# Reading a minibinder interface, mutation by mutation

The surface this binder covers is a patchwork of helices, loops and a strand, with both oily and charged side chains. It belongs to a general stress protein 17M-like domain-containing protein, possibly just one domain of it. All structures and binding effects here come from prediction, not measurement.

Target: MKPAVKEFHDDTELMAEVRRQASSGISKHDLYVVSHDDDRTERVAGATDANEPADLNELVGTRYTKKGEELRAIFEEFDFSSDEASDLEEKLDHGKILLLINT

Starting binder, 64 residues: SRPVFEGIIDFLIDASEEYRGSGRRPSVRLYFGFQFAKLVKKYRRYLSPEEIRFLVRLFDFLLQ

Each candidate is built from, and compared with, the best design so far: the parent. Mutations always refer to the binder.

## Candidate 1

The F34M change seems to help predicted binding greatly. In helix 2, F34 lies against the target's Y32, P53, A54, L56 and F78. Methionine keeps all but L56, so its flexible chain may simply fit better than a rigid ring. This becomes the parent.

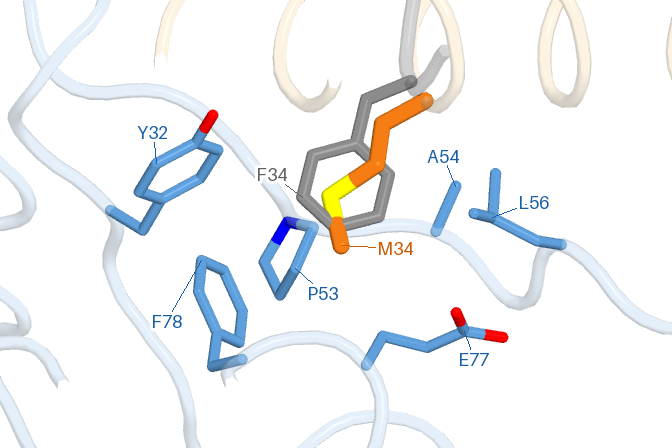
F34M beside target Y32, P53, A54, L56 and F78, with the old side chain gray, the new orange and the target's residues blue. Dashes in these pictures mark polar contacts in a single prediction; the text goes by what most predictions agree on, which may be fewer bonds.

## Candidate 2

With E18R and Y31R, predicted engagement with the target likely fades sharply. In the parent, E18 (helix 1) hydrogen-bonds to target H29, and Y31 (helix 2) rests against target H29 and N51. The variant cannot be placed reliably. Either the charge reversal or the lost ring could be responsible.

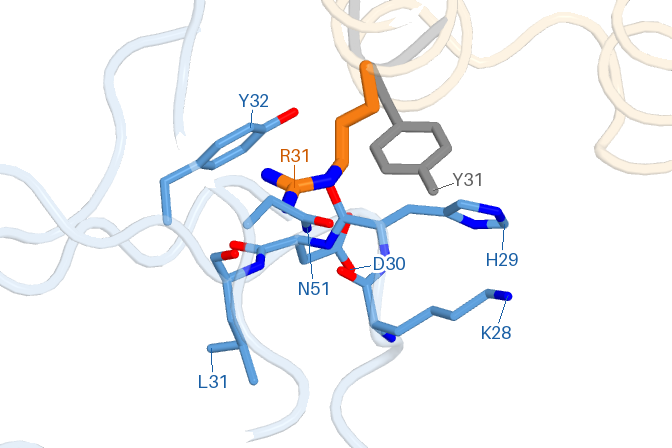
Y31R overlaid on the parent's pose, near target H29 and N51.

## Candidate 3

If G33L were made, predicted binding would probably be badly compromised. G33, in helix 2, only grazes target L56. Leucine adds bulk that this parent may not accommodate, but no dependable pose emerges to show it.

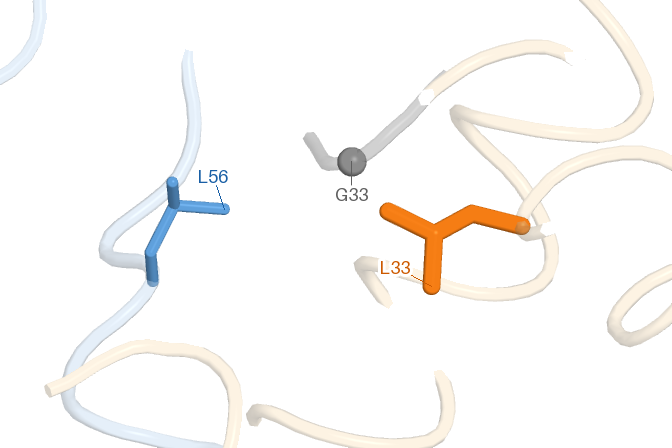
G33L overlaid on the parent's pose, near target L56.

## Candidate 4

The S27A change seems to hurt predicted binding severely. S27, early in helix 2, touches target N102. Alanine removes just a hydroxyl, yet the pose becomes uncertain. The contacts do not explain why.

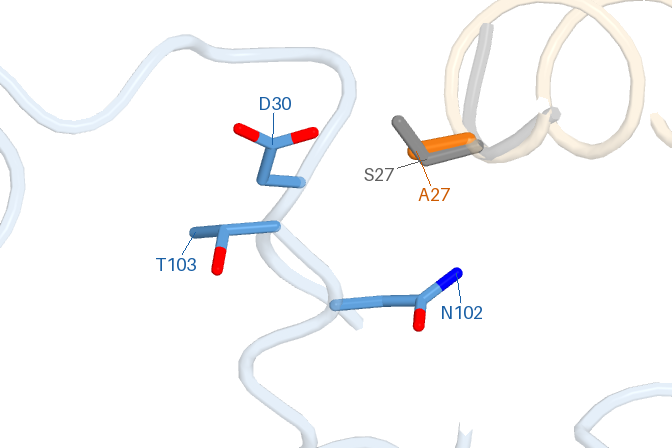
S27A overlaid on the parent's pose, near target N102 and T103.

## Candidate 5

With Y31N and R44L, modelled engagement likely drops steeply. Both sit in helix 2. Asparagine lacks the ring that meets target H29 and N51, and leucine cannot make R44's hydrogen bond to the backbone of target E58. No reliable pose remains, and either loss may matter.

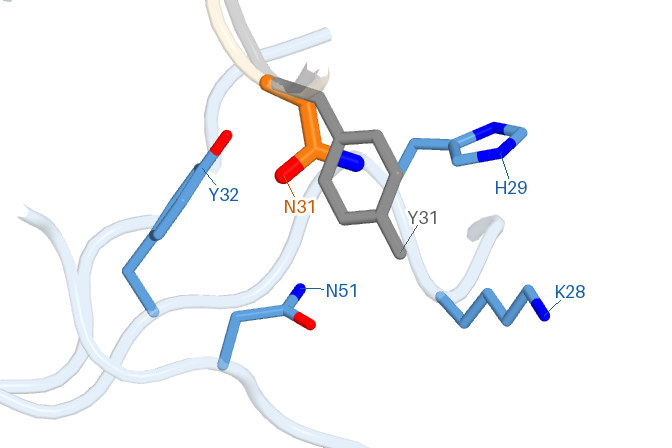
Y31N overlaid on the parent's pose, near target H29 and N51.

## Candidate 6

If S27A, G33L and F36L were made together, predicted binding would probably improve. Along helix 2, A27 keeps target N102 and adds T103, L33 reaches target L56 and L59, and L36 holds L59 as phenylalanine did. Binder M34 also gains target E77.

S27A and G33L each fare badly alone, so context matters. Perhaps the smaller residue at 36 makes room for L33, but no variant isolates this. All three mutations enter the parent.

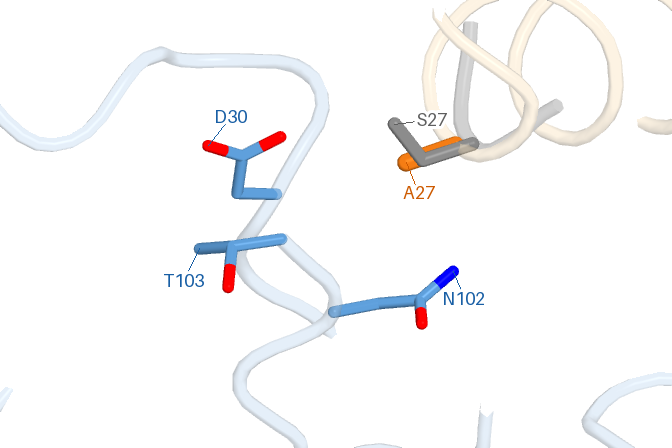
S27A beside target D30, N102 and T103.

## Candidate 7

The F5A and K38Q pair seems to hurt predicted binding greatly. Position 5, in helix 1, has no stable target contact either way. In helix 2, Q38 keeps lysine's contact with target A54 and adds a hydrogen bond to the target's E52 backbone. These contacts do not explain the decline, though losing F5 might loosen the binder's own fold.

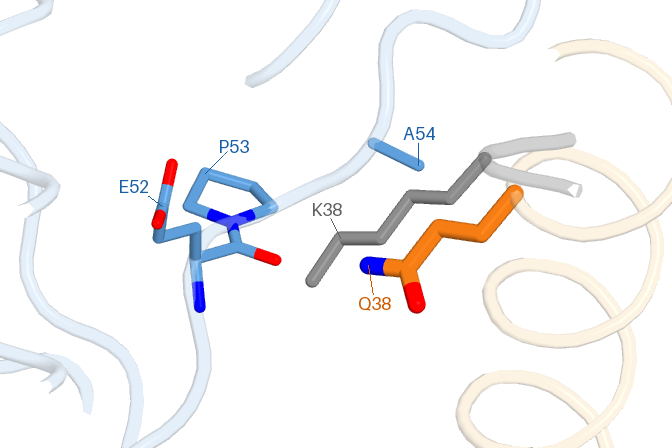
K38Q beside target E52, P53 and A54.

## Candidate 8

With E18N, Y31H and F32W, predicted engagement likely weakens drastically. All three original residues touch target H29: E18 from helix 1, with a hydrogen bond, and the two rings from helix 2. Removing the charge and resizing both rings may disrupt this cluster, and the variant finds no trustworthy pose.

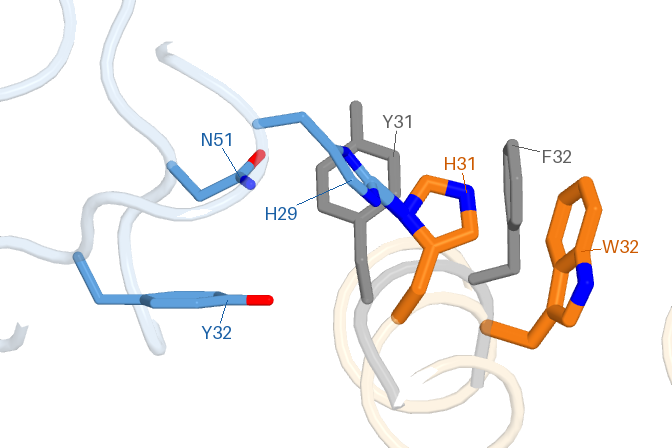
Y31H and F32W near target H29, Y32 and N51.

## Candidate 9

If E18V, L33I and K38Y were made, predicted binding would probably suffer heavily. Valine cannot make E18's hydrogen bond to target H29. In helix 2, isoleucine reshapes the side chain facing target L56 and L59, and tyrosine brings a ring toward target A54. The pose is unresolved, and the effects cannot be separated.

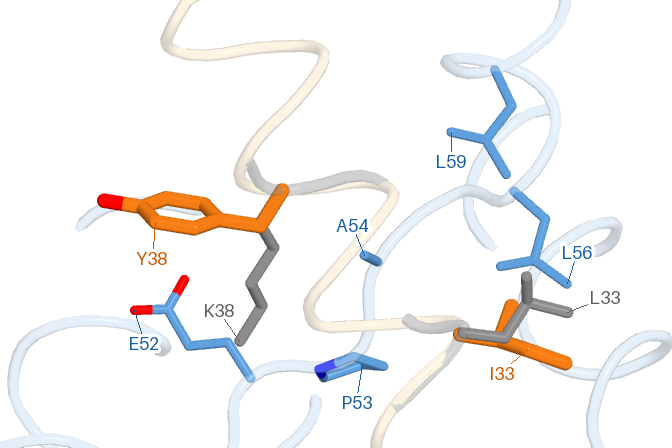
L33I and K38Y overlaid on the parent's pose, near target A54, L56 and L59.

## Candidate 10

The L30M and A37G pair seems to help predicted binding. In helix 2, L30 touches only target F78, whereas the longer M30 spans Y32, P53, A54, E77 and F78. A37 lies against target L56 and L59, while glycine just brushes E58 and L59.

The binder shifts. Its E18 gains a salt bridge to target K28, its R25 trades a salt bridge with target D30 for a hydrogen bond to N102, and its P26 meets target F78. Binder L33 leaves target L56. Longer reach at 30 and less bulk at 37 may together allow this seating. Both mutations enter the parent.

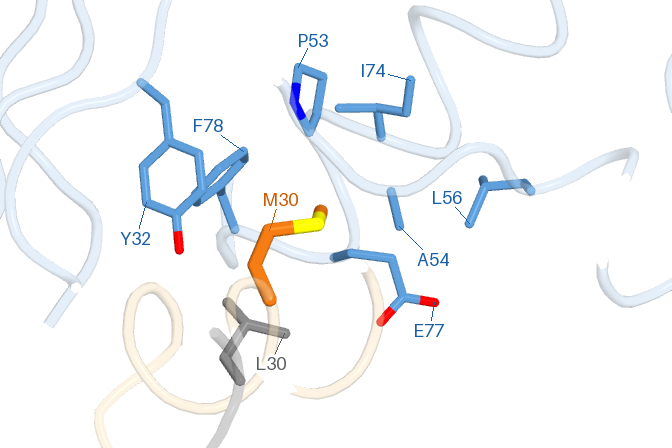
L30M beside target Y32, P53, A54, E77 and F78.

## Candidate 11

With F5A, M30L and K38Q, modelled engagement likely falls sharply. Position 5 stays off the interface, Q38 skims the target's E52 to A54, and leucine at 30 retains only target F78. The binder moves, losing its new links to target K28, N102 and, through P26, F78. This suggests a role for methionine's reach, but the other mutations confound it.

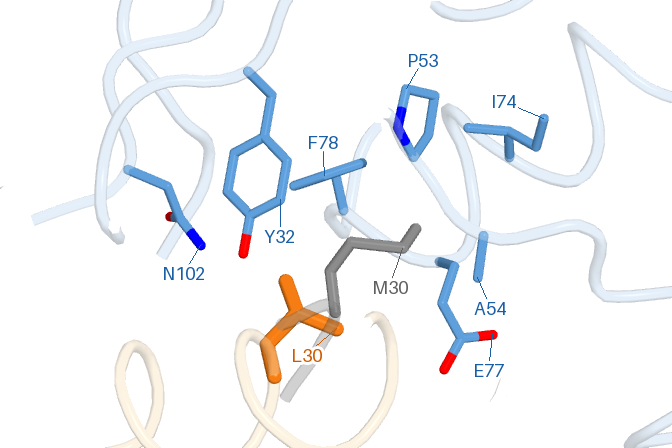
M30L beside target Y32, P53, A54, E77 and F78.

## Candidate 12

If G37A and K38Q were made, predicted binding would probably be about the same. In helix 2, alanine settles against target L59, while Q38 gives up lysine's faint touch on target E52. These small changes may offset each other. The parent stays.

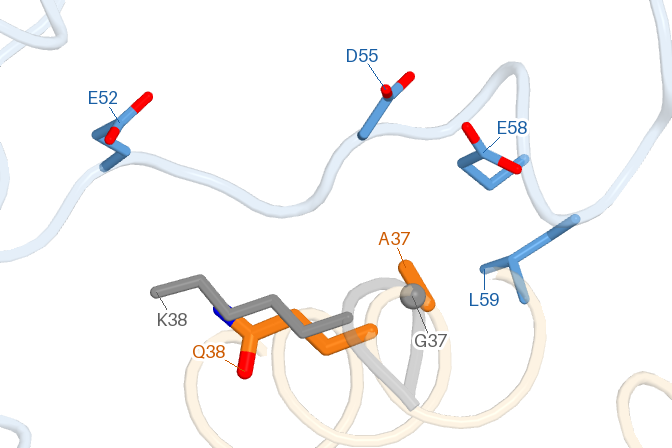
G37A and K38Q near target E52, E58 and L59.

## Candidate 13

The G37I change seems to hurt predicted binding severely. Glycine leaves helix 2 almost bare beside target E58 and L59. Bulky, branched isoleucine plausibly crowds that space, and no credible pose is found.

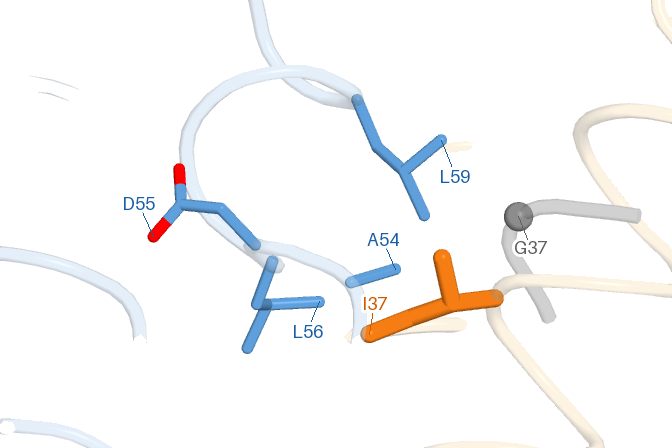
G37I near target A54, D55, L56 and L59.

## Candidate 14

With M30D, Y31F and K41R, all in helix 2, predicted engagement likely fades greatly. Aspartate puts a charge where M30 meets target F78 and E77, a plausible liability. Phenylalanine drops the hydroxyl of Y31, which lies against target K28, H29 and N51, and arginine enlarges the side chain beside target E58. Without a reliable pose, the cause stays open.

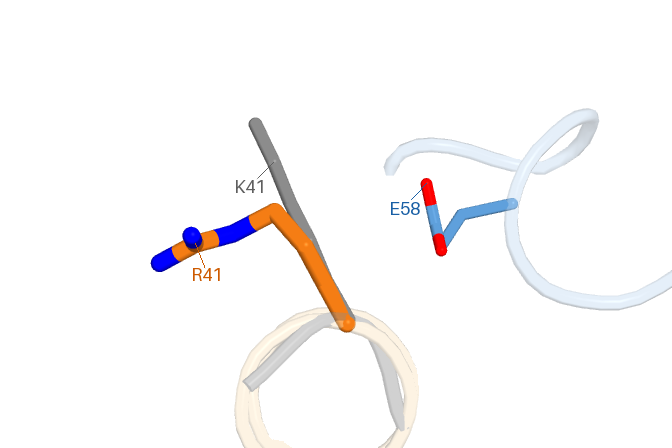
K41R overlaid on the parent's pose, near target E58.

## Candidate 15

If K38Q alone were made, predicted binding would probably be badly compromised. Where lysine grazes target E52, glutamine hydrogen-bonds to the target backbone at E52 and P53. But the binder shifts, its E18 losing target K28 and H29 and its R25 losing N102. The local gain may cost better contacts elsewhere. Alongside G37A in candidate 12, glutamine makes no such bonds, which may explain its tolerance there.

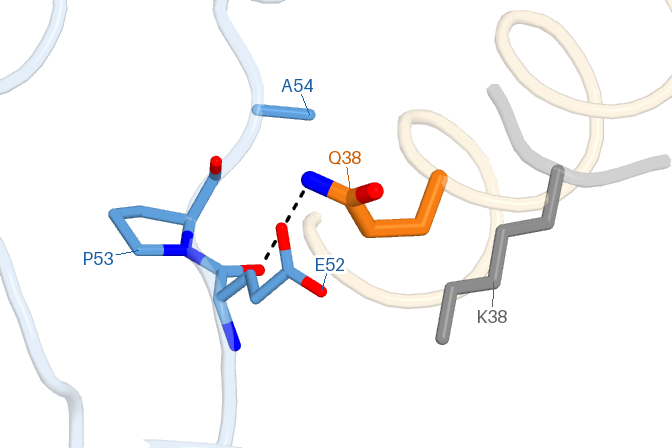
K38Q beside target E52, P53 and A54.

## Candidate 16

The F32Y change seems to hurt predicted binding greatly. Either ring at this helix 2 position only brushes target H29. Elsewhere, the binder gains contacts with target D30, T103 and L56 but loses the E18 salt bridge to K28, the R25 bond to N102 and P26's contact with M1. How one hydroxyl causes this is unclear.

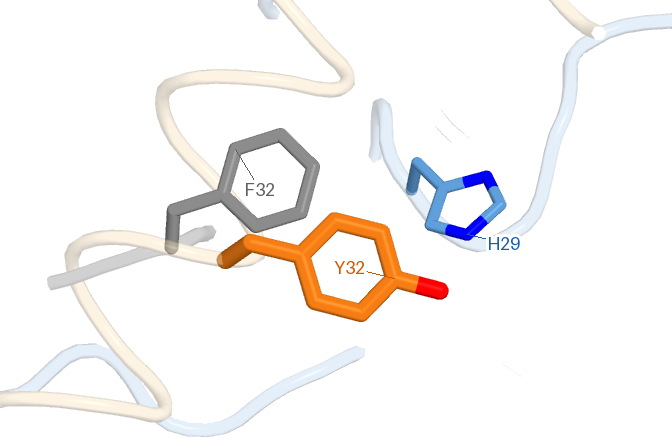
F32Y beside target H29.

## Candidate 17

With V28T, modelled engagement likely weakens sharply. V28, in helix 2, rests against target H29, but the similarly shaped, polar threonine makes no lasting contact. Binder E18 also loses target K28 and H29, suggesting that valine's nonpolar surface supports this cluster.

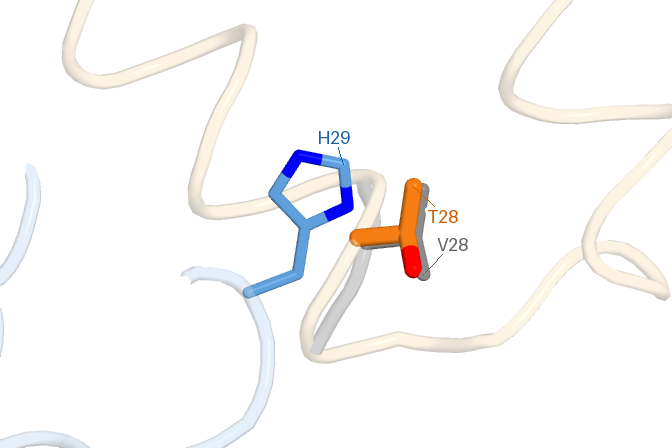
V28T beside target H29.

## Candidate 18

If G37A and S48T were made, predicted binding would probably be compromised. Position 48, in a loop, makes no consistent target contact either way. A37 meets target L56 and L59, but the binder shifts, losing its R25 bond to target N102 and P26's contacts with M1 and F78. The added methyl may favor another seating, though S48T could contribute.

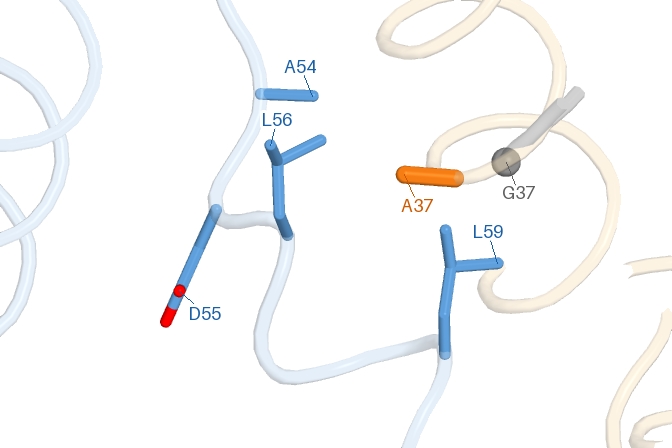
G37A near target A54, D55, L56 and L59.

## What this target wants

Candidate 10 is the best overall, with far better predicted binding than the start and a confidently modelled interface. It carries S27A, L30M, G33L, F34M, F36L and A37G.

Final binder: SRPVFEGIIDFLIDASEEYRGSGRRPAVRMYFLMQLGKLVKKYRRYLSPEEIRFLVRLFDFLLQ

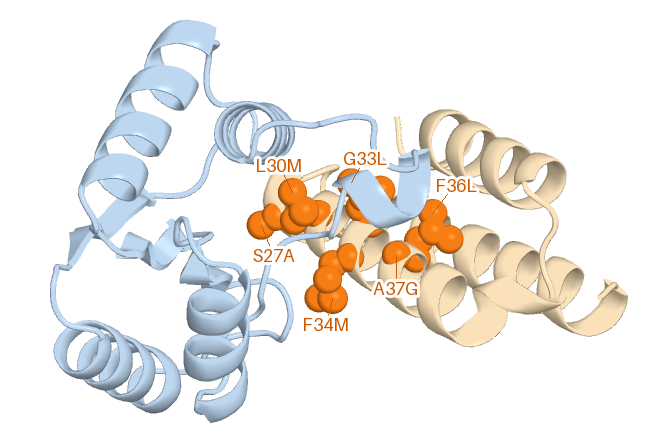
The final complex, with the target pale blue, the binder pale orange and side chains that differ from the start as orange spheres.

The predictions favor flexible, nonpolar side chains at the center of helix 2: M30 across the target's Y32, P53, A54, E77 and F78, and M34 against its N51, P53 and A54. Binder L33, L36, V40 and V56 surround target L59, with a small residue, preferably glycine, at 37. A27 and L33 are favored only when introduced together with L36.

Around target K28 and H29, the predictions favor keeping the binder's acidic E18, nonpolar V28 and aromatic Y31, although E18 and Y31 are never changed alone. Binder arginines supply further polar links: R25 to target N102 and T103, R29 to E77, and R44 to E58.

They disfavor bulk at binder position 37, an added hydroxyl at 28 or 32, and glutamine at 38 in this parent. A new contact is worth judging by what it does to the rest of the interface.